The target is a DUF7768 domain-containing protein from Bacillota.

Target sequence: MKQVYICSPYAGDIESNVRFAKAACRYAAEQGCAPVAVHLMYPQILDDAVPAQRETGVRMGLRVLASSDELWICGSRNSHGMSCEIAEAERLGIPIRNISAELIQGGCHMKSYDSIERAFMPEEAPSPGMKLIL

Starting minibinder sequence: SDEGFLMFQLAQMAKALGPDSEDARDALRLAKAEATSPLMRRFAQYLLDNGEYKRNGYEAVRRFLASQ

Backbone model:
């Protein structure tokens, strides 16, 4: 299974950007990929208002990128943080793909909270009524 | 839930940093120390104590939740 680094906005409208990043992860899972979105972890363990903690998050993200198979630019707008991630992927020779916001937001009509599970276990996926983590 | 999704992302991040790597352990120790959610802190400790995320981070989340 291919591991893909989700490169999408965080700063600004954080709530909206988090929802978009989750949708991008769902799309990647539907494509049979294992998504990693480190900027979804930042708010849970680091305080971006503390410069040293923000720098730690950037360093961890770039390390995770270095171990990923591809970088996916999700959506049409690049932030400063996204520019750093894109530059690092180019330096490392990691393939970069652009995934449109339309694809991410327009996903499968039959999608549910089970979409990630189906992508990871397609042959023996639990029934749709089973509540599993996205 | 948001917590379940974030647990999956933590496990995937640790796996991507490299199983048994210093970077993976540092990320998990930071999550254990700093995460605002008690469930997330316990999951970070579970991953430090249990290597299942090294192969399948999704399975690690499922097994942790079943043990709660």
């Amino acid at each position: 299974m291919k591991q893909v680094y989700i490169c999408s906005p965080y700063a600004g409208d954080i709530e909206s950007n988090v929802r978009f990043a989750k949708a991008a992860c769902r799309y990647a899972a539907e494509q049979g990929c294992a998504p990693v979105a480190v900027h979804l972890m930042y708010p849970q363990i680091l305080d971006d208002a503390v410069p040293a903690q923000r720098e730690t998050g950037v360093r961890m993200g770039l390390r995770v990128l270095a171990s990923s198979d591809e970088l996916w630019i999700c959506g049409s707008r690049n932030s400063h943080g996204m520019s750093c991630e894109i530059a690092e992927a180019e330096r490392l020779g990691i393939p970069i793909r652009n995934i449109s916001a339309e694809l991410i937001q327009g996903g499968c009509h039959m999608k549910s909270y089970d979409s990630i599970e189906r992508a990871f276990m397609p042959e023996e996926a639990p029934s749709p009524g089973m509540k599993l983590i996205l | 839930s948001d917590e379940g999704f974030l647990m999956f992302q933590l496990a995937q991040m640790a796996k991507a940093l490299g199983p048994d790597s210093e970077d993976a352990r540092d990320a998990l120790r930071l999550a254990k120390a700093e995460a605002t959610s008690p469930l997330m802190r316990r999951f970070a400790q579970y991953l430090l104590d249990n290597g299942e995320y090294k192969r399948n981070g999704y399975e690690a989340v499922r097994r942790f939740l079943a043990s709660q």

All structures and binding outcomes described here are computed predictions, not measurements.

The first design changes the binder by L65F, in helix 4, and what follows is a large gain in predicted binding. Leu65 only grazes the target's Ile133, whereas Phe65 rests against the target's Met130. The larger ring probably reaches nonpolar surface that leucine covers poorly. Part of the benefit may arise in helix 1, where the binder's Gln12 gains a hydrogen bond to target Gln3 and contacts with target Ala34 and Val36. This design becomes the parent, the base for further mutations.

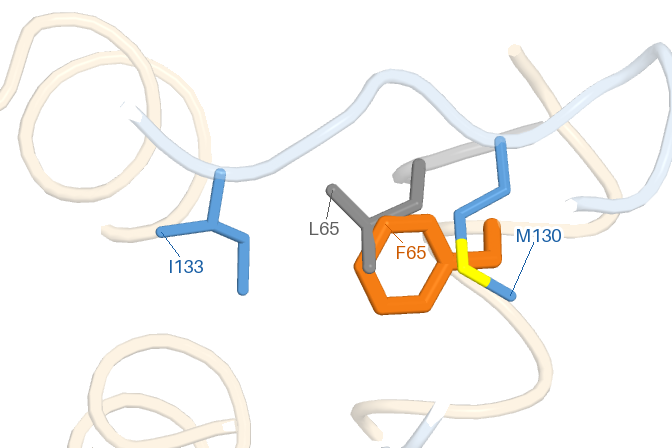
L65F near target Met130 and Ile133, with the old side chain in gray, the new one in orange and target residues in blue. Throughout, dashed lines are the polar contacts of just the one model drawn; the text follows the consensus of the predictions, so the two can differ.

With L10F, in helix 1, predicted binding deteriorates sharply versus the parent. The binder's Leu10 sits against Met41 on a target helix, but the phenylalanine design cannot be placed reliably on the target. The ring may be too bulky for this spot, though there are no dependable new contacts to confirm it. Leu10 stays.

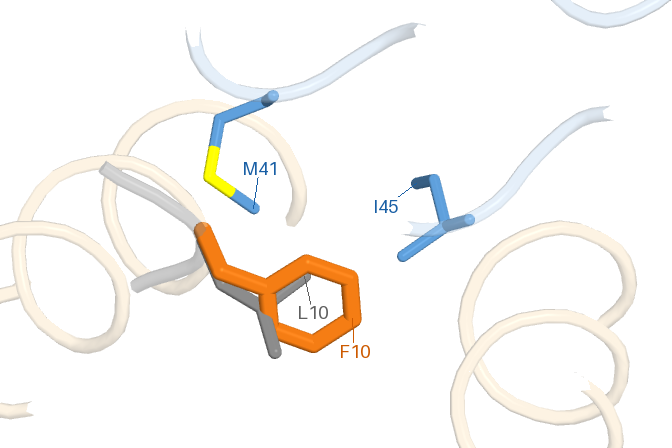
L10F beside target Met41 and Ile45.

If we introduce G4E in helix 1, we see much looser predicted binding. Gly4 lies just within reach of target Phe120 and Ile133. Glu4 contacts target Lys131 and hydrogen-bonds to its backbone, and the binder picks up contacts with target Leu132 and Leu134. However, the binder's Phe8 loses target Pro35, and its Gln12 loses target Gln3 and Ala34. Making room for a side chain seems to unseat neighboring parts of the helix, and Gly4 is kept.

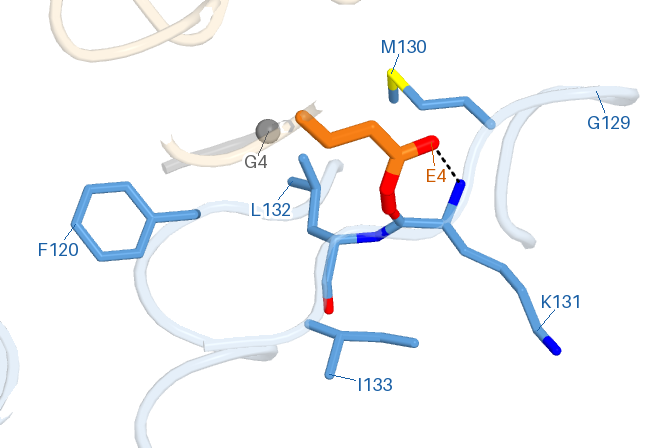
G4E with target Phe120 and the stretch from Gly129 to Ile133.

Predicted binding after A16T, farther along helix 1, is worse than that of the parent. Ala16 touches target Val64 while its backbone hydrogen-bonds to target Ser67. Thr16 keeps the Val64 contact but trades the Ser67 bond for one to target Gln3. A branched side chain may prevent the close backbone approach that alanine allows. The mutation is dropped.

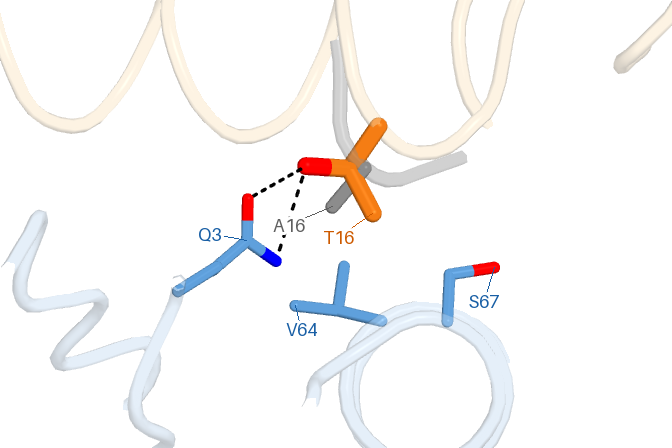
A16T among target Gln3, Val64 and Ser67.

Bearing A16Y, the binder is predicted to bind far less strongly. No trustworthy arrangement of the complex emerges to compare with alanine's contacts at target Val64 and Ser67. Together with the threonine result, this suggests a site with room for little more than a methyl group, and Ala16 remains.

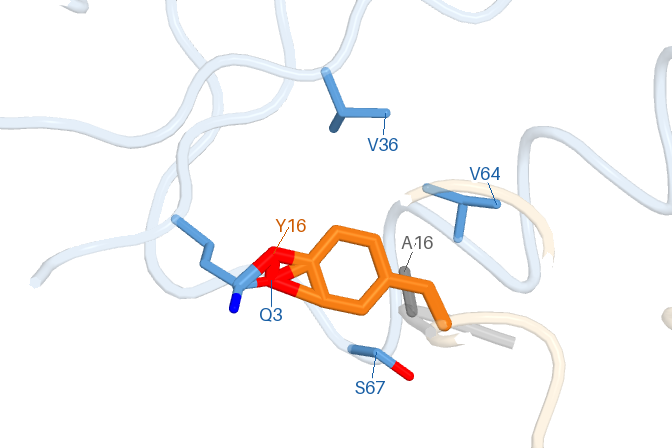
A16Y with target Gln3, Val36, Val64 and Ser67.

The next design changes the start of helix 1 by D2Y, and predicted binding is severely impaired. Asp2 forms a salt bridge with target Lys22. Tyr2 still lies against that lysine but has no negative charge to pair with it, the likely reason for the decline. The binder's Gln12 also loses target Ala34 and Val36, and its Tyr58 loses target Met1. The parent stands.

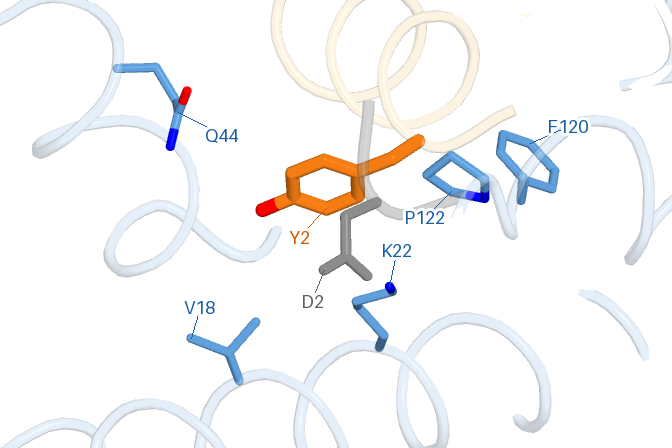
D2Y near target Val18, Lys22 and Gln44.

With F8H, in helix 1, modelled binding falls far below the parent's. Phe8 nestles against target Pro35 and Phe120, while His8 only skims Phe120. One turn away, the binder's Gln12 loses its hold on target Gln3, Ala34 and Val36. The smaller, more polar ring appears to be a poor match for this nonpolar patch, and it is not adopted.

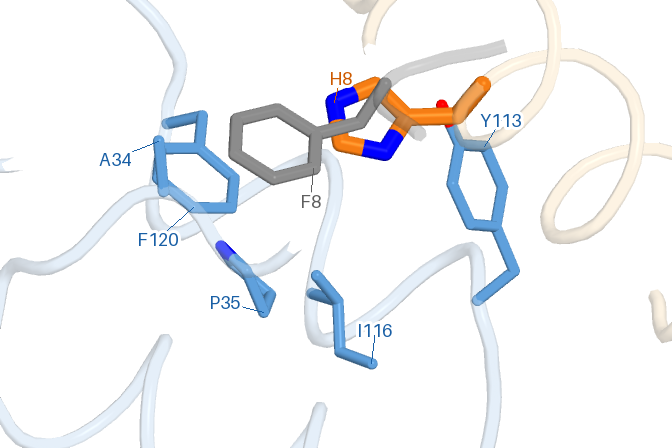
F8H among target Ala34, Pro35, Ile116 and Phe120.

If we introduce G4I, the prediction is much looser binding. Glycine's faint contacts with target Phe120 and Ile133 give way to a complex whose arrangement is uncertain. Since a charged and a nonpolar replacement both fare badly, the likely problem is size, and the binder keeps Gly4.

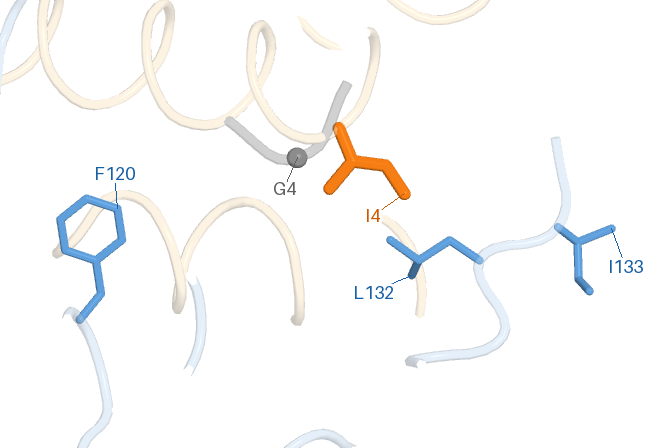
G4I beside target Phe120, Leu132 and Ile133.

Predicted binding after E34R, in helix 2, is better than that of the parent. Glu34 touches only target Ile45, at the end of a helix. Arg34 keeps that contact and extends to Leu46 and Asp47 in the adjoining target loop. Its length probably lets it cover more surface, and a positive charge should suit the neighborhood of Asp47, although no salt bridge is seen. This design, carrying L65F and E34R, becomes the parent.

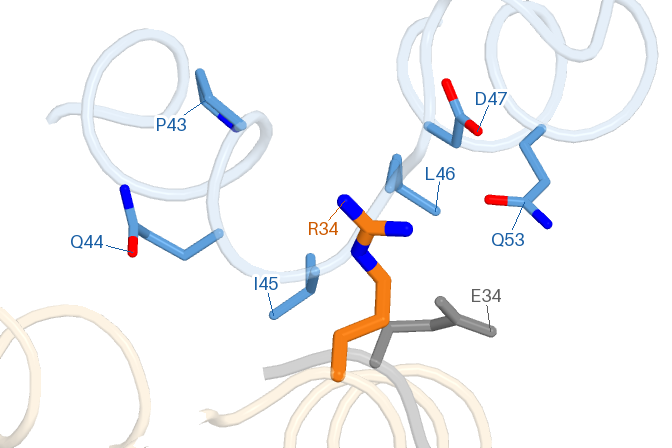
E34R alongside target Gln44, Ile45, Leu46 and Asp47.

Bearing Y58F in helix 4, the binder is expected to bind far less strongly. Tyr58 hydrogen-bonds to the backbone of target Cys33 and lies among target Met1, Ala34, Ile116 and Phe120. Phe58 cannot make that bond and contacts only target Phe120 and Met121. The hydroxyl seems to hold the ring in place. Elsewhere the binder's Leu6 and Leu30 gain contacts while its Phe8 and Gln9 lose some. Tyr58 is retained.

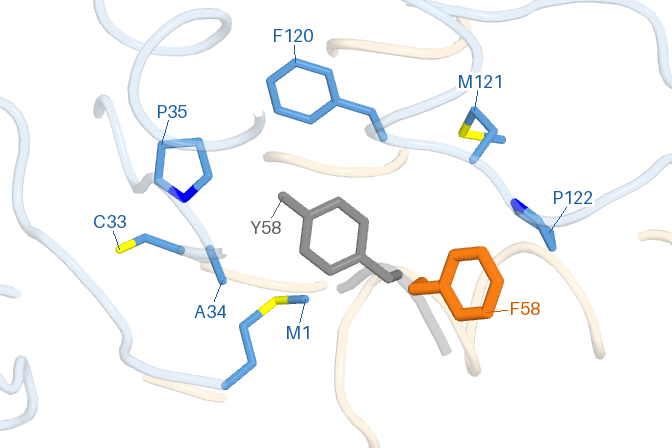
Y58F with target Met1, Cys33, Ala34, Phe120 and Met121.

The binder is next changed by R62I, also in helix 4, and a large loss of predicted binding follows. Arg62 only brushes target Pro122, and Ile62 only brushes target Met130, so the direct contacts do not explain the result. The binder does shift on the target, with its Phe8 leaving target Ala34 and Pro35 and its Gln12 losing the bond to target Gln3. Arg62 stays.

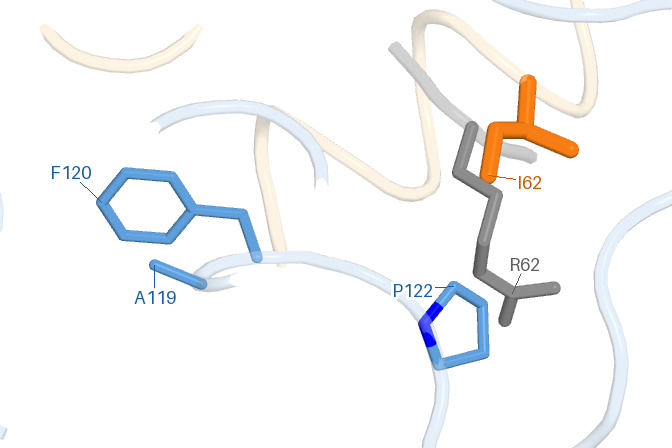
R62I near target Ala119, Phe120 and Pro122.

With L17Q, at the end of helix 1, computed binding deteriorates greatly versus the parent. Leu17 lies across Met60, Arg63 and Val64 on a target helix, with a backbone hydrogen bond to Arg63. Gln17 hydrogen-bonds to Arg63 and the Met60 backbone but gives up Val64. The binder shifts, gaining contacts through its Leu6 and Met13 and losing others through its Phe5, Phe8 and Gln12. Polar bonds apparently cannot replace leucine's nonpolar fit, and the mutation is set aside.

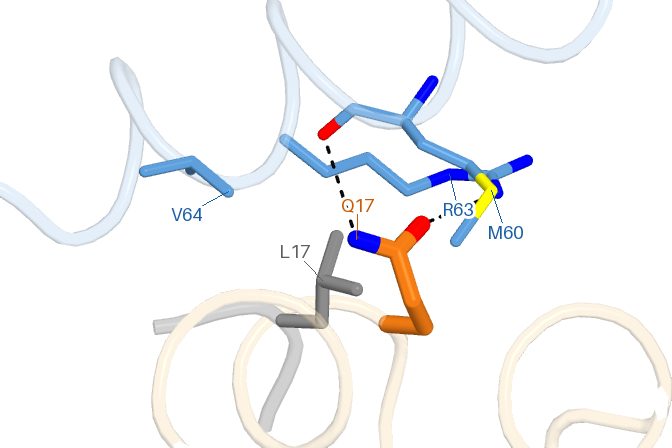
L17Q against target Met60, Arg63 and Val64.

If we introduce L10I, we see much looser binding in the prediction. Leu10 is in good contact with target Met41, which Ile10 hardly reaches. The two side chains are the same size, but isoleucine branches closer to the backbone. Taken with L10F, this suggests that the site needs leucine's shape as well as its hydrophobicity. The parent is unchanged.

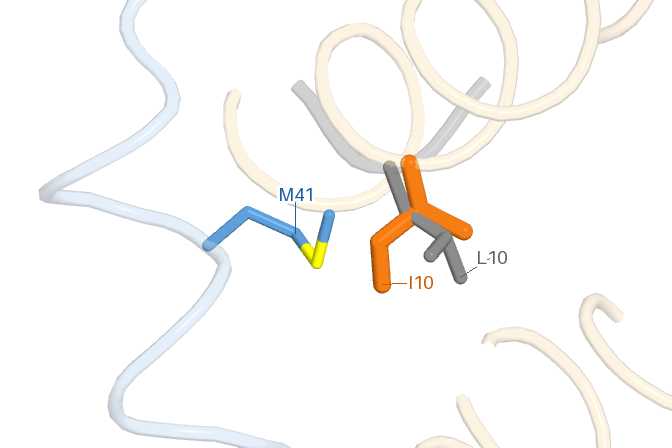
L10I beside target Met41.

Predicted binding after Y58V is far worse than that of the parent. Val58 touches target Ala119 and Phe120 but lacks tyrosine's bond to target Cys33 and its contacts with target Met1, Ala34 and Ile116. The binder moves, and among other changes its Phe5 leaves target Lys22 and its Arg34 leaves target Leu46. As with phenylalanine, the missing hydroxyl is a likely cause, here along with the missing ring. Valine is not adopted.

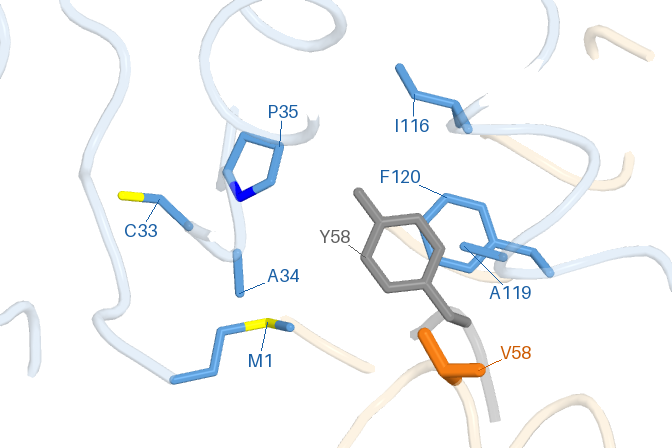
Y58V with target Met1, Cys33, Ala34, Ala119 and Phe120.

Bearing D2I, the binder is predicted to hold the target much more weakly, and its position on the target becomes uncertain. Like tyrosine, isoleucine cannot reproduce aspartate's salt bridge to target Lys22. Both results point to that charge pair as an anchor for the start of helix 1, and Asp2 is kept.

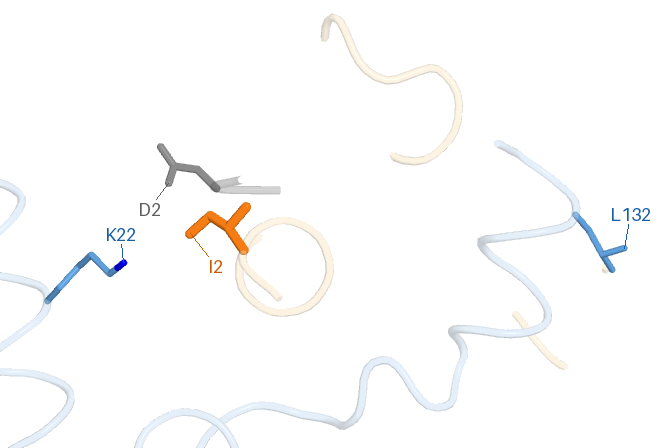
D2I near target Lys22 and Leu132.

The next design changes helix 2 by D26E, and what follows is an enhancement of predicted binding. Asp26 makes only glancing contact with target Met60, whereas Glu26 forms a salt bridge with target Arg59. The charge is the same, so the extra methylene probably supplies the necessary reach. The binder's Phe5 also gains target Phe120, and its Phe65 gains target Pro122. D26E joins L65F and E34R in the new parent.

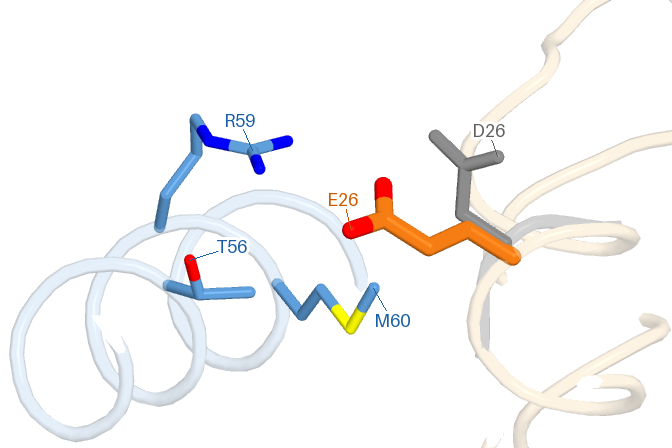
D26E with target Thr56, Arg59 and Met60.

With F65L, which restores the starting residue, predicted binding declines versus the parent. Phe65 here rests on target Met121 and Pro122, while Leu65 settles on target Ile133. Packing against target Arg63 also passes from the binder's Leu17 to its Asp23. In agreement with the first design, the broader ring seems better suited to the target's C-terminal region, and Phe65 is carried forward.

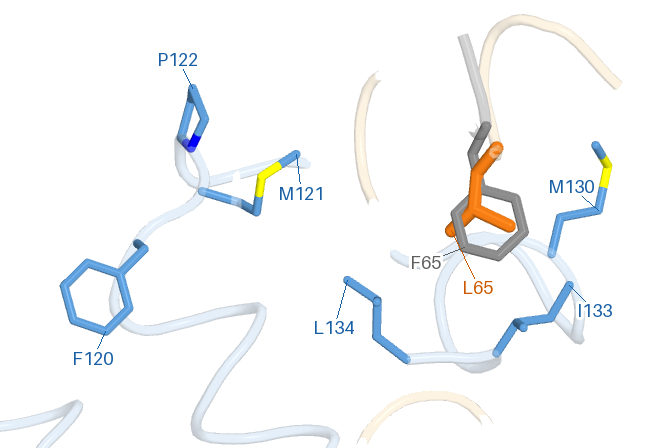
F65L among target Met121, Pro122, Met130 and Ile133.

If we introduce Y58F into this parent, which now carries Glu26, we again see much looser predicted binding. Phe58 keeps target Met1 and touches target Phe120, but loses target Ala34 and the bond to the Cys33 backbone. The binder's Met13 loses target Val38, and its Phe65 exchanges target Pro122 for Met130. A large loss in two backgrounds strengthens the case for the hydroxyl, and Tyr58 remains.

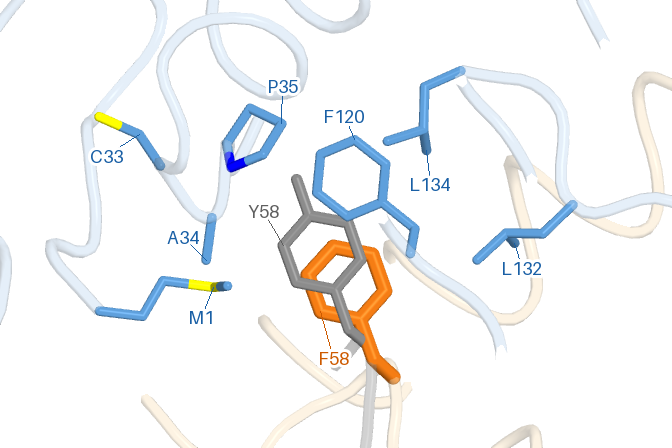
Y58F near target Met1, Cys33, Ala34 and Phe120.

Predicted binding after F8Y is better than that of the parent. Phe8 contacts target Ala34, Pro35 and Phe120. Tyr8 stays on Pro35, adds a hydrogen bond to its backbone and exchanges the other contacts for target Ile133. Unlike histidine, tyrosine keeps the six-membered ring and puts a polar group at its tip, which probably lets it pack and bond at once. The binder's Tyr58 and Val61 gain target Met130 and Leu132 respectively, while its Phe5, Leu17 and Phe65 lose some contact. The mutation is kept.

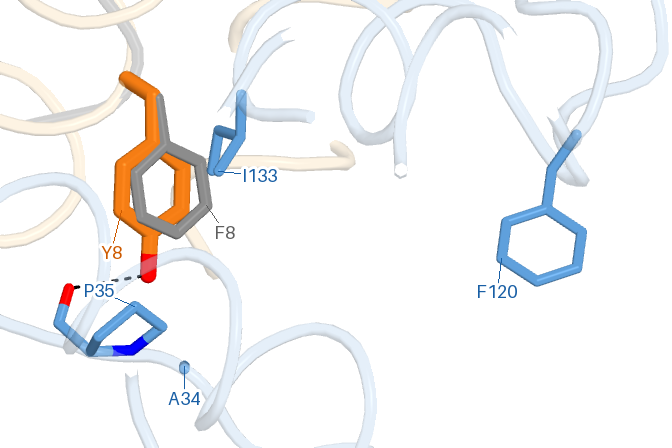
F8Y with target Ala34, Pro35, Phe120 and Ile133.

The best design of the series combines F8Y, D26E, E34R and L65F. It is predicted to bind far better than the starting binder, and its interface is modelled with confidence.

Its sequence: SDEGFLMYQLAQMAKALGPDSEDAREALRLAKARATSPLMRRFAQYLLDNGEYKRNGYEAVRRFFASQ

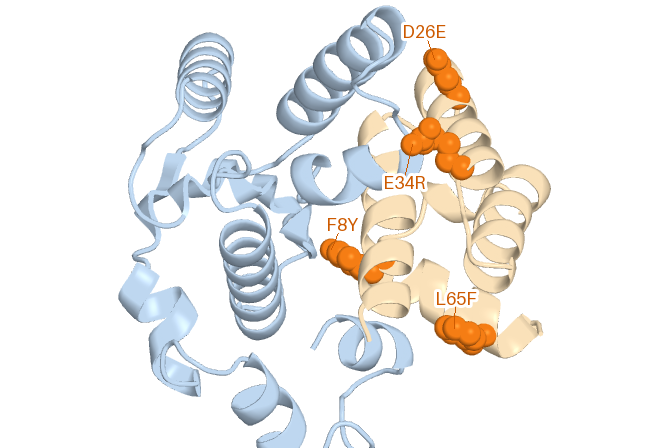
The whole final complex, with the target in pale blue, the binder in pale orange and the side chains that differ from the start as orange spheres.

The predictions favor a binder whose helix 1 fits closely along this target. It needs a negative charge at position 2 for target Lys22, a leucine at position 10 for target Met41, and a nonpolar residue such as Leu17 for target Met60 and Val64. Position 8 does best with tyrosine, which both covers target Pro35 and bonds to its backbone, while Gly4 and Ala16 should stay small. In the final model the binder's Phe5 also lies on target Lys22, Cys25 and Leu40, its Gln9 bonds to the target backbone at Pro35 and Ala37, and its Gln12 bonds to target Gln3, though no mutation tests these positions.

On helix 2, the predictions favor long charged side chains, with Glu26 reaching target Arg59 and Arg34 stretching along target Gln44 to Asp47. On helix 4 they strongly favor Tyr58, bonded to the backbone of target Cys33. They also prefer phenylalanine to leucine at position 65 and arginine to isoleucine at position 62, for less certain reasons: Phe65 changes partners between models and is not among the final interface contacts, and Arg62 ends up touching only target Pro128.

The changes to avoid, on these predictions, are added bulk at binder positions 4 and 16, loss of the charge at 2, a smaller polar ring at 8, a different nonpolar shape at 10, a polar replacement at 17 and removal of the hydroxyl at 58. A new hydrogen bond is not enough in itself, since Glu4, Thr16 and Gln17 all make new bonds and still weaken predicted binding. Polar contacts appear to help when they extend a side chain that already suits its site, as with Tyr8 and Glu26.